A lone arginine is the only charged residue in an otherwise hydrophobic and mildly polar site on NADH dehydrogenase [ubiquinone] 1 alpha subcomplex assembly factor 3 from Mesangiospermae, the target of this 77-residue minibinder. Every structure and outcome here is computed, with no laboratory measurement behind it.

Target sequence, possibly a single domain: MWFTDTGFRVNGVHYEGSLLCVGNLLMSWQPKNLSEVTPESLSIFQTVRPVPEILLLGCGKYIQRVNPELRGFIHSTGMKLEAIDSRNAASTYNILNEEGRIVAAALLPYGIES

Starting binder: HSIKEIKKMEKIIKNKIKILEKLVGPEAEKLAWSLIPLFREYEKAVKASGSPELLAALEKLREKLTKAIYSINERNQ

Backbone model:
């Protein structure tokens, strides 16, 4: 998995903006920043099966605090939350996915480093 | 929601899943995302009904939706 300032490139497919990953599913994701991440934006994990073991939330350029409501929602799905920067989230996702674990990543773009 | 309304929701979702199975690229992703809240509304109505028959139908439809969503990337080849 590669990433740019505004998006991601995975298996020859470019995703502009945010990306949601689980197993072999890759989809463009609507939230542009952490404040736009809502339970509704993650509700696909309440809908499809199996539910991932871990959700790697890529917060963008650097780690940010996840509000208690969103943490509570994620916990209610049965997933363990790992909220880290998007670069580390993507790297960790690749490692765990290659190990055969059922993991998900919800990645906000890295953004321009200054 | 009445049983009649629940079955209408099921039919709408089934039809959209059939369309999703034939779409590729951004159109498939857009339809998949639109199906999530529709399915969640249907799920809430079925669970509120308490009907074992409707609950069984719910899980069968969830399986179809799950498979259709996961196949999007396979069709993008």

From binder helix 2, Glu29 and Trp33 rest on target Met27 and hydrogen-bond to the Ser28 backbone, while Ile36, Phe39 and Arg40 cover the target helix from Ser43 to Thr47. From helix 3, Arg62 and Thr66 reach the target loop carrying that arginine, Arg49, and Ile69 and Tyr70 meet target Leu25. Just beyond, binder Asn73 bonds to the backbone of target Leu26.

Each design is built on and compared with the reference, the best binder so far, initially this starting sequence.

## Design 1: Phe39Val and Arg40Phe

With Phe39Val and Arg40Phe, the binder is predicted to bind far less strongly. In the reference, Phe39 covers target Thr47, and Arg40 lies against target Ser43 and hydrogen-bonds to Gln46. The variant cannot be placed reliably, so lost packing from the smaller valine and a lost hydrogen bond are only possible causes.

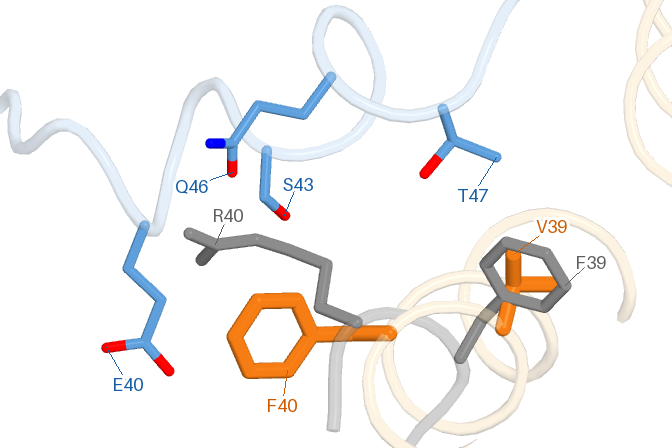
Arg40Phe and Phe39Val beside target Ser43, Gln46 and Thr47, with old side chains gray, new ones orange and target residues blue. Here and below, any dashes link polar atoms that lie close in one sampled model; the description keeps to bonds found in a majority of the models.

## Design 2: Arg40Tyr and Asn73Phe

Predicted binding after Arg40Tyr and Asn73Phe is reduced. Tyr40 only grazes target Gln46, and Phe73 lies across target Leu25, Leu26 and Met27 without asparagine's backbone hydrogen bond. Binder Thr66 also loses its bond to target Arg49. Added aromatic surface apparently fails to repay the lost polar contacts.

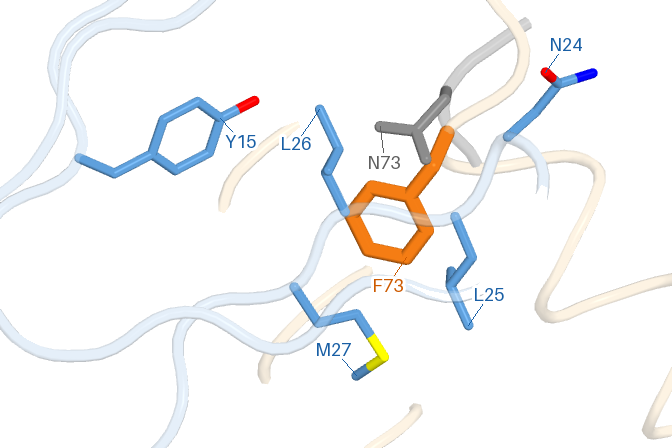
Asn73Phe beside target Leu25, Leu26 and Met27.

## Design 3: Arg62Leu and Leu65Phe

It would seem that Arg62Leu and Leu65Phe leave computed affinity much lower. Arg62 donates hydrogen bonds to the backbone of target Gln46 and Thr47, which leucine cannot do, and phenylalanine adds bulk where Leu65 skims Thr47. Either could matter, but no dependable pose emerges to distinguish them.

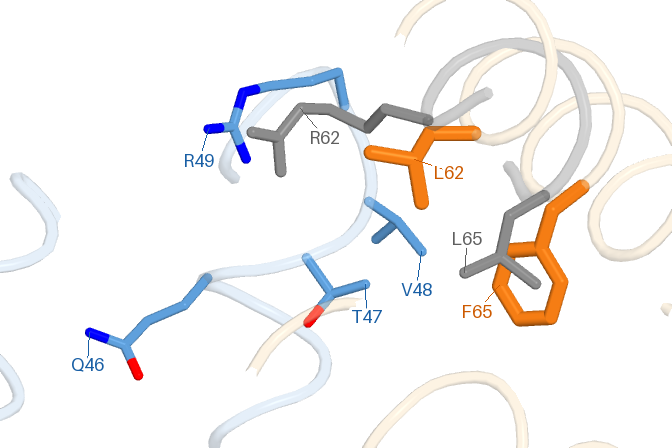
Arg62Leu and Leu65Phe, overlaid on the reference pose, with target Gln46, Thr47 and Arg49.

## Design 4: Glu29Ser and Glu43Val

A binder carrying Glu29Ser and Glu43Val is expected to bind less strongly. Serine, probably too short here, hardly reaches target Met27 and loses the Ser28 backbone bond. Val43 gives up a faint contact with target Gln46. Elsewhere, binder Ile36 leaves target Thr47, and binder Thr66 loses its backbone bond.

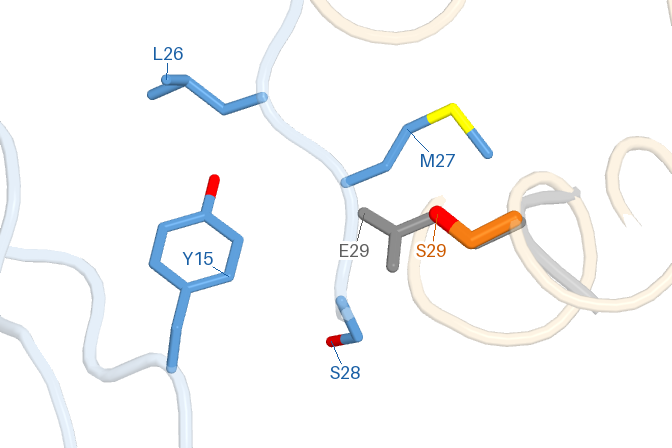
Glu29Ser with target Leu26, Met27 and Ser28.

## Design 5: Phe39Met and Asn73Arg

Modelled binding after Phe39Met and Asn73Arg is weaker. Met39 still covers target Thr47, but Arg73 finds no lasting partner, giving up target Leu25 and Leu26. That points tentatively to position 73, where a short amide suits the strand backbone, although binder Trp33 also loses target Ile44. New contacts between binder Tyr70 and target Pro50 do not compensate.

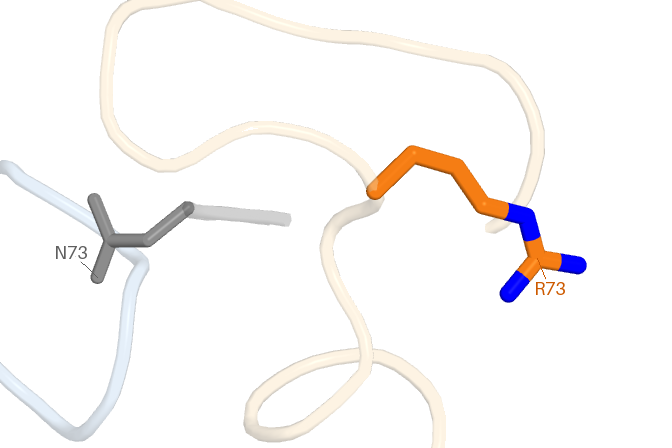
Asn73Arg, with the old binder overlaid on the new pose and no target residue near enough to draw.

## Design 6: Glu29Ile and Ile69Leu

Glu29Ile and Ile69Leu appear to lower predicted affinity. Ile29 keeps contact with target Met27, but its side chain cannot hydrogen-bond to Ser28. Leu69 only brushes target Leu25, Ile44 and Val48, where isoleucine sits firmly on Leu25. Both the missing bond and the altered branching may contribute.

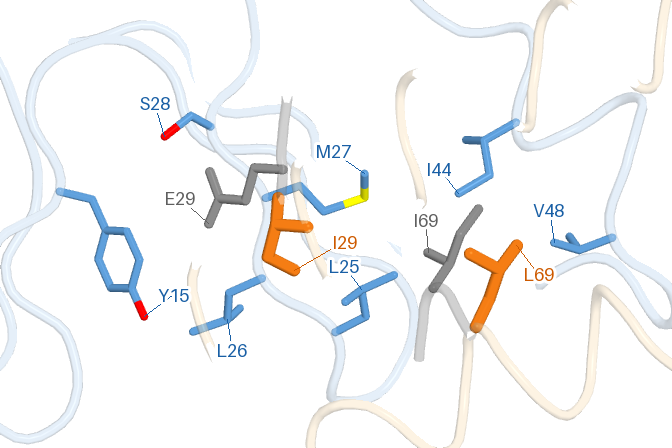
Glu29Ile and Ile69Leu with target Leu25, Met27, Ser28, Ile44 and Val48.

## Design 7: Phe39Tyr and Leu65Lys

If the binder takes Phe39Tyr and Leu65Lys, it is predicted to bind far more weakly. Both original side chains are nonpolar and border target Thr47. A hydroxyl and a charge may be costly to bury there, though the modelled complex is too uncertain to show the new contacts.

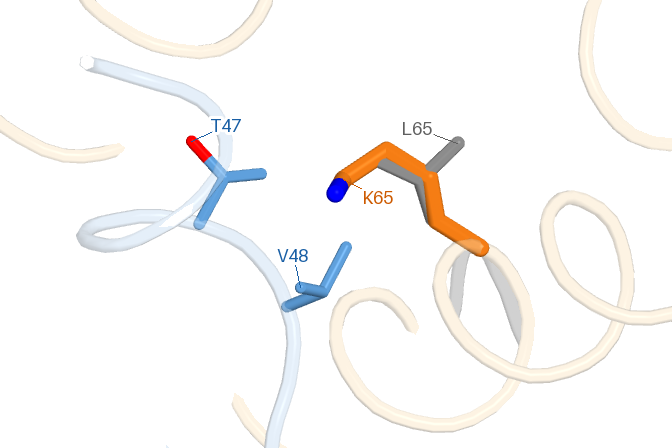
Leu65Lys, overlaid on the reference pose, with target Thr47 and Val48.

## Design 8: Ile36Met and Glu43Asp

Computed binding after Ile36Met and Glu43Asp is essentially unchanged. Methionine covers target Ser43, Ile44 and Thr47 as isoleucine does, suggesting that a flexible hydrophobic chain of similar size serves equally well. Asp43 drops a marginal contact with target Gln46. The starting binder remains the reference.

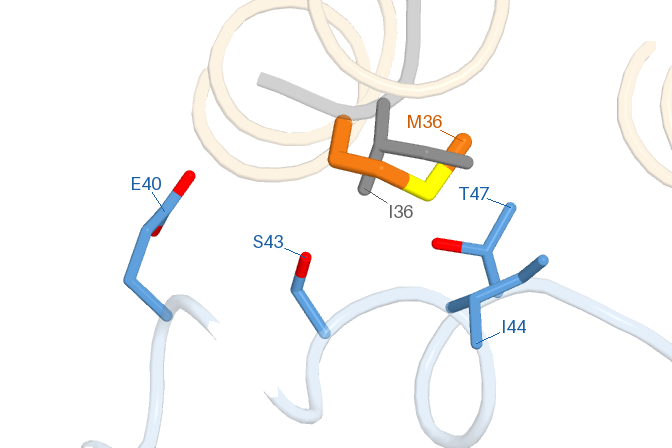
Ile36Met against target Ser43, Ile44 and Thr47.

## Design 9: Tyr70Met and Asn76Asp

It would seem that Tyr70Met and Asn76Asp leave predicted affinity higher. Met70 meets the same target residues as tyrosine, Val22, Leu25 and Val48, while loop position 76 has no stable contact before or after. Binder Ile72 gains packing against target Leu25, and binder Arg40 against target Gln46. Methionine may fit this aliphatic patch better, but its effect is not isolated. Both mutations enter the reference.

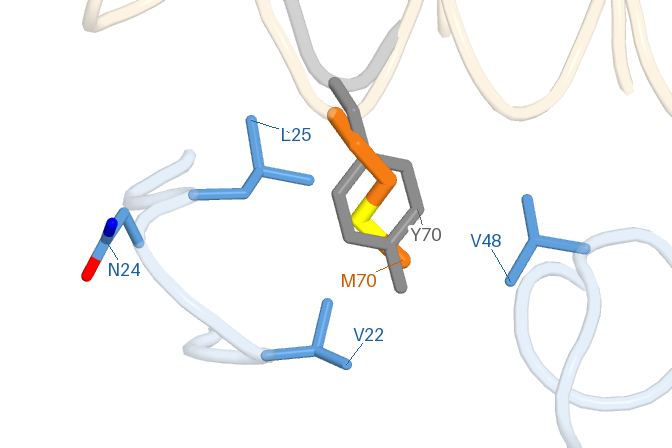
Tyr70Met among target Val22, Leu25 and Val48.

## Design 10: Trp33Gln and Leu65Asn

With Trp33Gln and Leu65Asn, the binder is expected to bind much less strongly. Trp33 spans target Leu20, Met27, Trp29 and Ile44 in the reference. Here the binder shifts, with Gln33 grazing target Ile95 and Glu98 and Asn65 hydrogen-bonding to target Glu99. Making both positions polar may leave too little hydrophobic surface to hold the original pose.

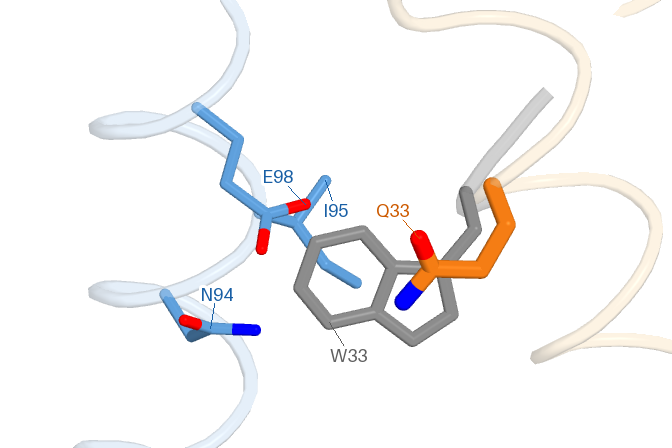
Trp33Gln, with the old binder overlaid on the new pose, near target Asn94, Ile95 and Glu98.

## Design 11: Ser34Glu and Ser51Asn

Predicted binding after Ser34Glu and Ser51Asn is about the same. Neither position, one in helix 2 and one in a loop, engages the target in either form. Binder Ile36 and Arg40 lose some packing without evident cost, and the mutations are not kept.

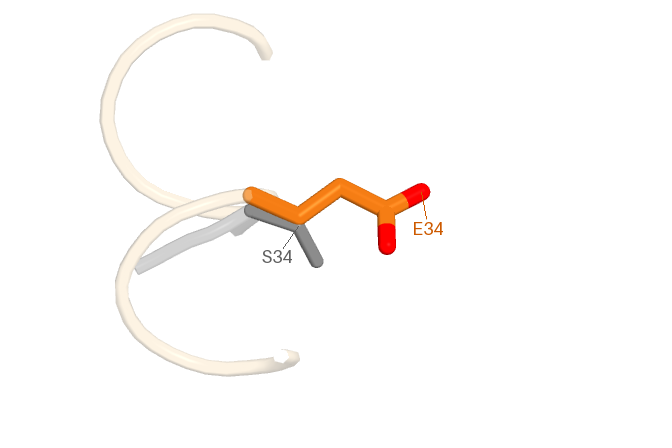
Ser34Glu, with no target residue close enough to draw.

## Design 12: Glu29Tyr and Phe39Tyr

Glu29Tyr and Phe39Tyr appear to leave modelled affinity far lower. The tyrosines preserve packing on target Met27 and Thr47 respectively, but the bond from position 29 to target Ser28 disappears, and binder Trp33 loses target Ile44. These changes hardly explain so large a drop. Design 7 shares Tyr39, so its hydroxyl may be unwelcome.

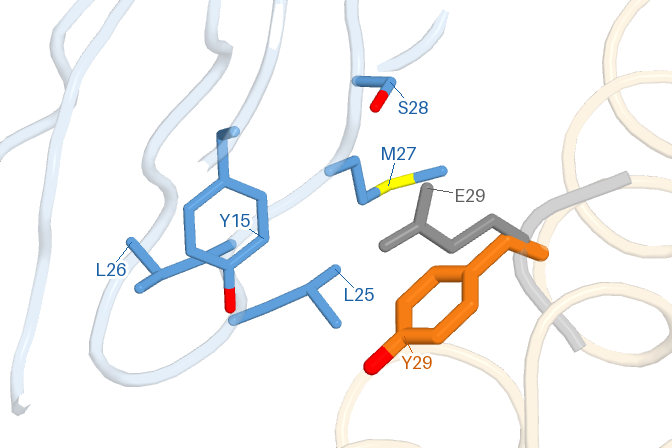
Glu29Tyr beside target Tyr15, Met27 and Ser28.

## Design 13: Arg40Val and Lys64Arg

Given Arg40Val and Lys64Arg, the binder is predicted to bind about as strongly. Val40 loses the hydrogen bond to target Gln46 and only skims the target helix, while position 64 stays out of contact. The Arg40 bond therefore looks dispensable, which shifts suspicion in designs 1 and 2 toward the accompanying mutations or an aromatic ring at 40. The reference stands.

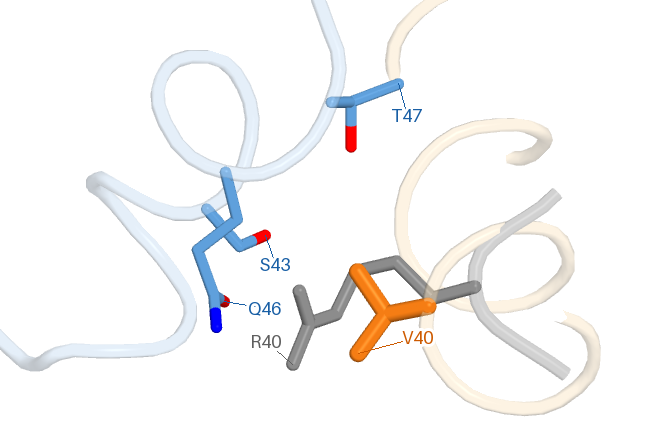
Arg40Val with target Ser43, Gln46 and Thr47.

## Design 14: Glu27Ala and Lys30Arg

Expected binding after Glu27Ala and Lys30Arg is effectively unchanged. These helix 2 positions make no persistent target contact before or after, which probably explains their tolerance. Neither mutation is carried forward.

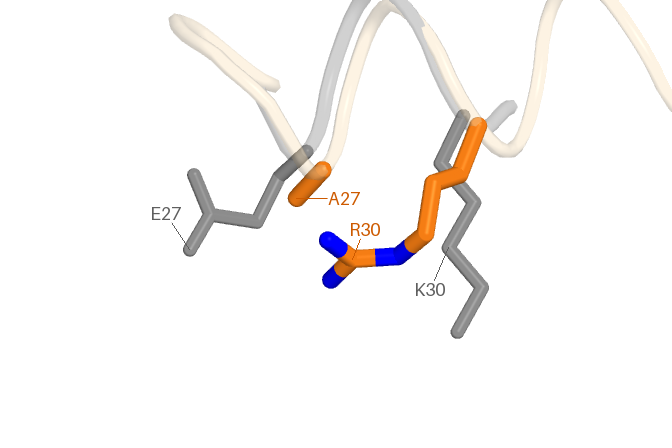
Glu27Ala and Lys30Arg, with no target residue within drawing range.

## Design 15: Trp33Ser and Arg40Leu

It would seem that Trp33Ser and Arg40Leu raise computed affinity. Ser33 surrenders tryptophan's broad packing and its bond to target Ser28, keeping only a light touch on Met27. Leu40 rests against target Gln46 without a hydrogen bond, and binder Leu65 settles onto target Thr47. Closer nonpolar packing on the target helix may be responsible, though the contacts alone would suggest a net loss. This becomes the reference.

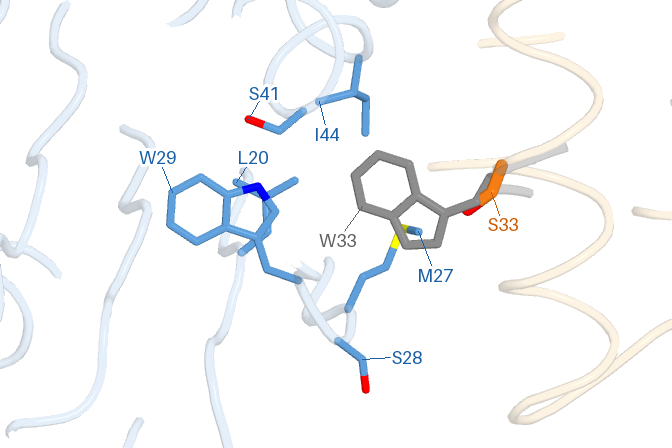
Trp33Ser with target Leu20, Met27, Ser28, Trp29 and Ile44.

## Design 16: Lys8Arg and Ser33Trp

If the binder takes Lys8Arg and Ser33Trp, it is predicted to bind about as strongly. Position 8, in helix 1, stays clear of the target. The restored tryptophan regains target Leu20, Met27, Trp29 and the Ser28 backbone bond, to no apparent benefit. This implies that the gain in design 15 owes more to Leu40 than to Ser33. The reference keeps Lys8 and Ser33.

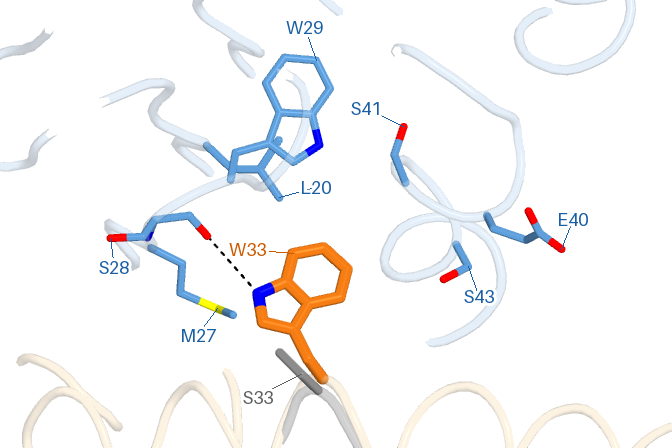
Ser33Trp with target Leu20, Met27, Ser28, Trp29 and Ser41.

## Design 17: Ile36Trp and Asn73Leu

Modelled binding after Ile36Trp and Asn73Leu is sharply reduced. Tryptophan may be too large for the spot on target Ser43, Ile44 and Thr47 that accepts isoleucine or methionine, and leucine's side chain cannot replace the bond to target Leu26. Both are inferences, as the variant has no trustworthy placement.

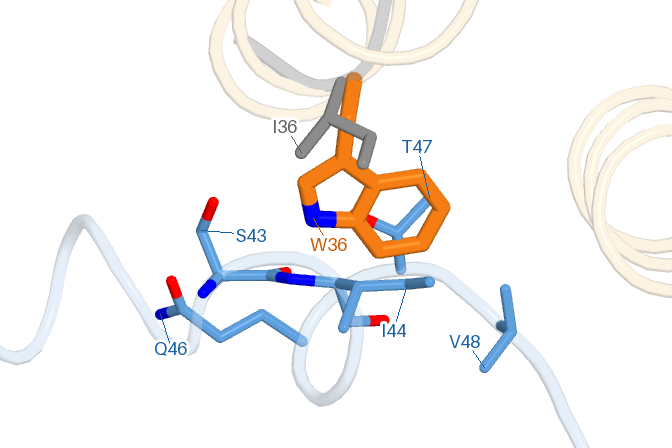
Ile36Trp, overlaid on the reference pose, with target Ser43, Ile44 and Thr47.

## Design 18: Arg62Trp and Leu65Met

Arg62Trp and Leu65Met appear to leave predicted affinity much lower. Trp62 removes a like-charge pairing with target Arg49 and keeps the backbone bond to Thr47, but loses the one to Gln46. Met65 covers target Thr47 as leucine does. Binder Phe39 and Thr66 lose their contacts, suggesting that the bulky ring unsettles its neighbours. A new salt bridge from binder Glu59 to target Arg49 does not make up the difference.

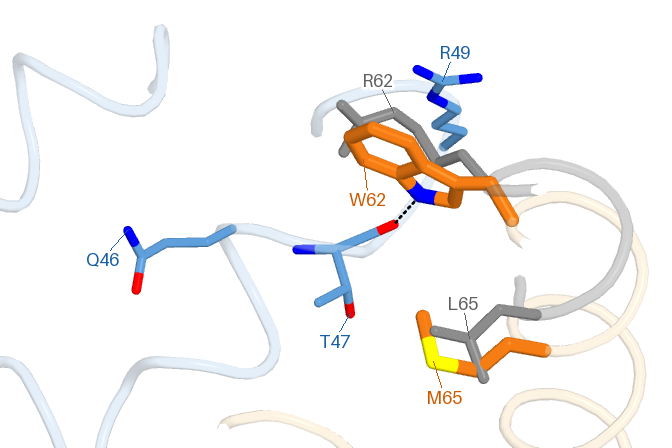
Arg62Trp and Leu65Met with target Gln46, Thr47 and Arg49.

## What the predictions favor

The best binder overall is design 15, which carries Trp33Ser, Arg40Leu, Tyr70Met and Asn76Asp. Its interface is confidently modelled, and it is predicted to bind more strongly than the start.

Final sequence: HSIKEIKKMEKIIKNKIKILEKLVGPEAEKLASSLIPLFLEYEKAVKASGSPELLAALEKLREKLTKAIMSINERDQ

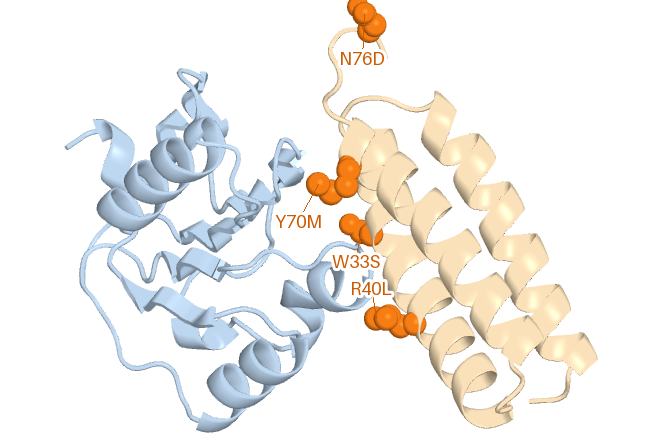
The final complex, with the target pale blue, the binder pale orange and side chains that differ from the start as orange spheres.

The predictions favor a nonpolar core edged by hydrogen bonds to the target backbone. On the binder, that means isoleucine or methionine at 36, phenylalanine at 39 and leucines at 40 and 65 over the target helix, with Ile69, Met70 and Ile72 on the patch formed by target Val22, Leu25 and Val48. Around these, they favor polar side chains that reach backbone: Glu29 to target Ser28, Arg62 to target Gln46 and Thr47, Thr66 to target Arg49 and Asn73 to target Leu26. With Leu40 present, binder position 33 accepts serine or tryptophan.

They disfavor replacing binder Glu29, Phe39, Arg62, Leu65 or Asn73, or placing tryptophan at 36, although each warning rests on paired mutations. The steepest predicted losses all involve binder positions around target Thr47, so that is where added bulk, new polar groups and lost backbone bonds are most worth avoiding.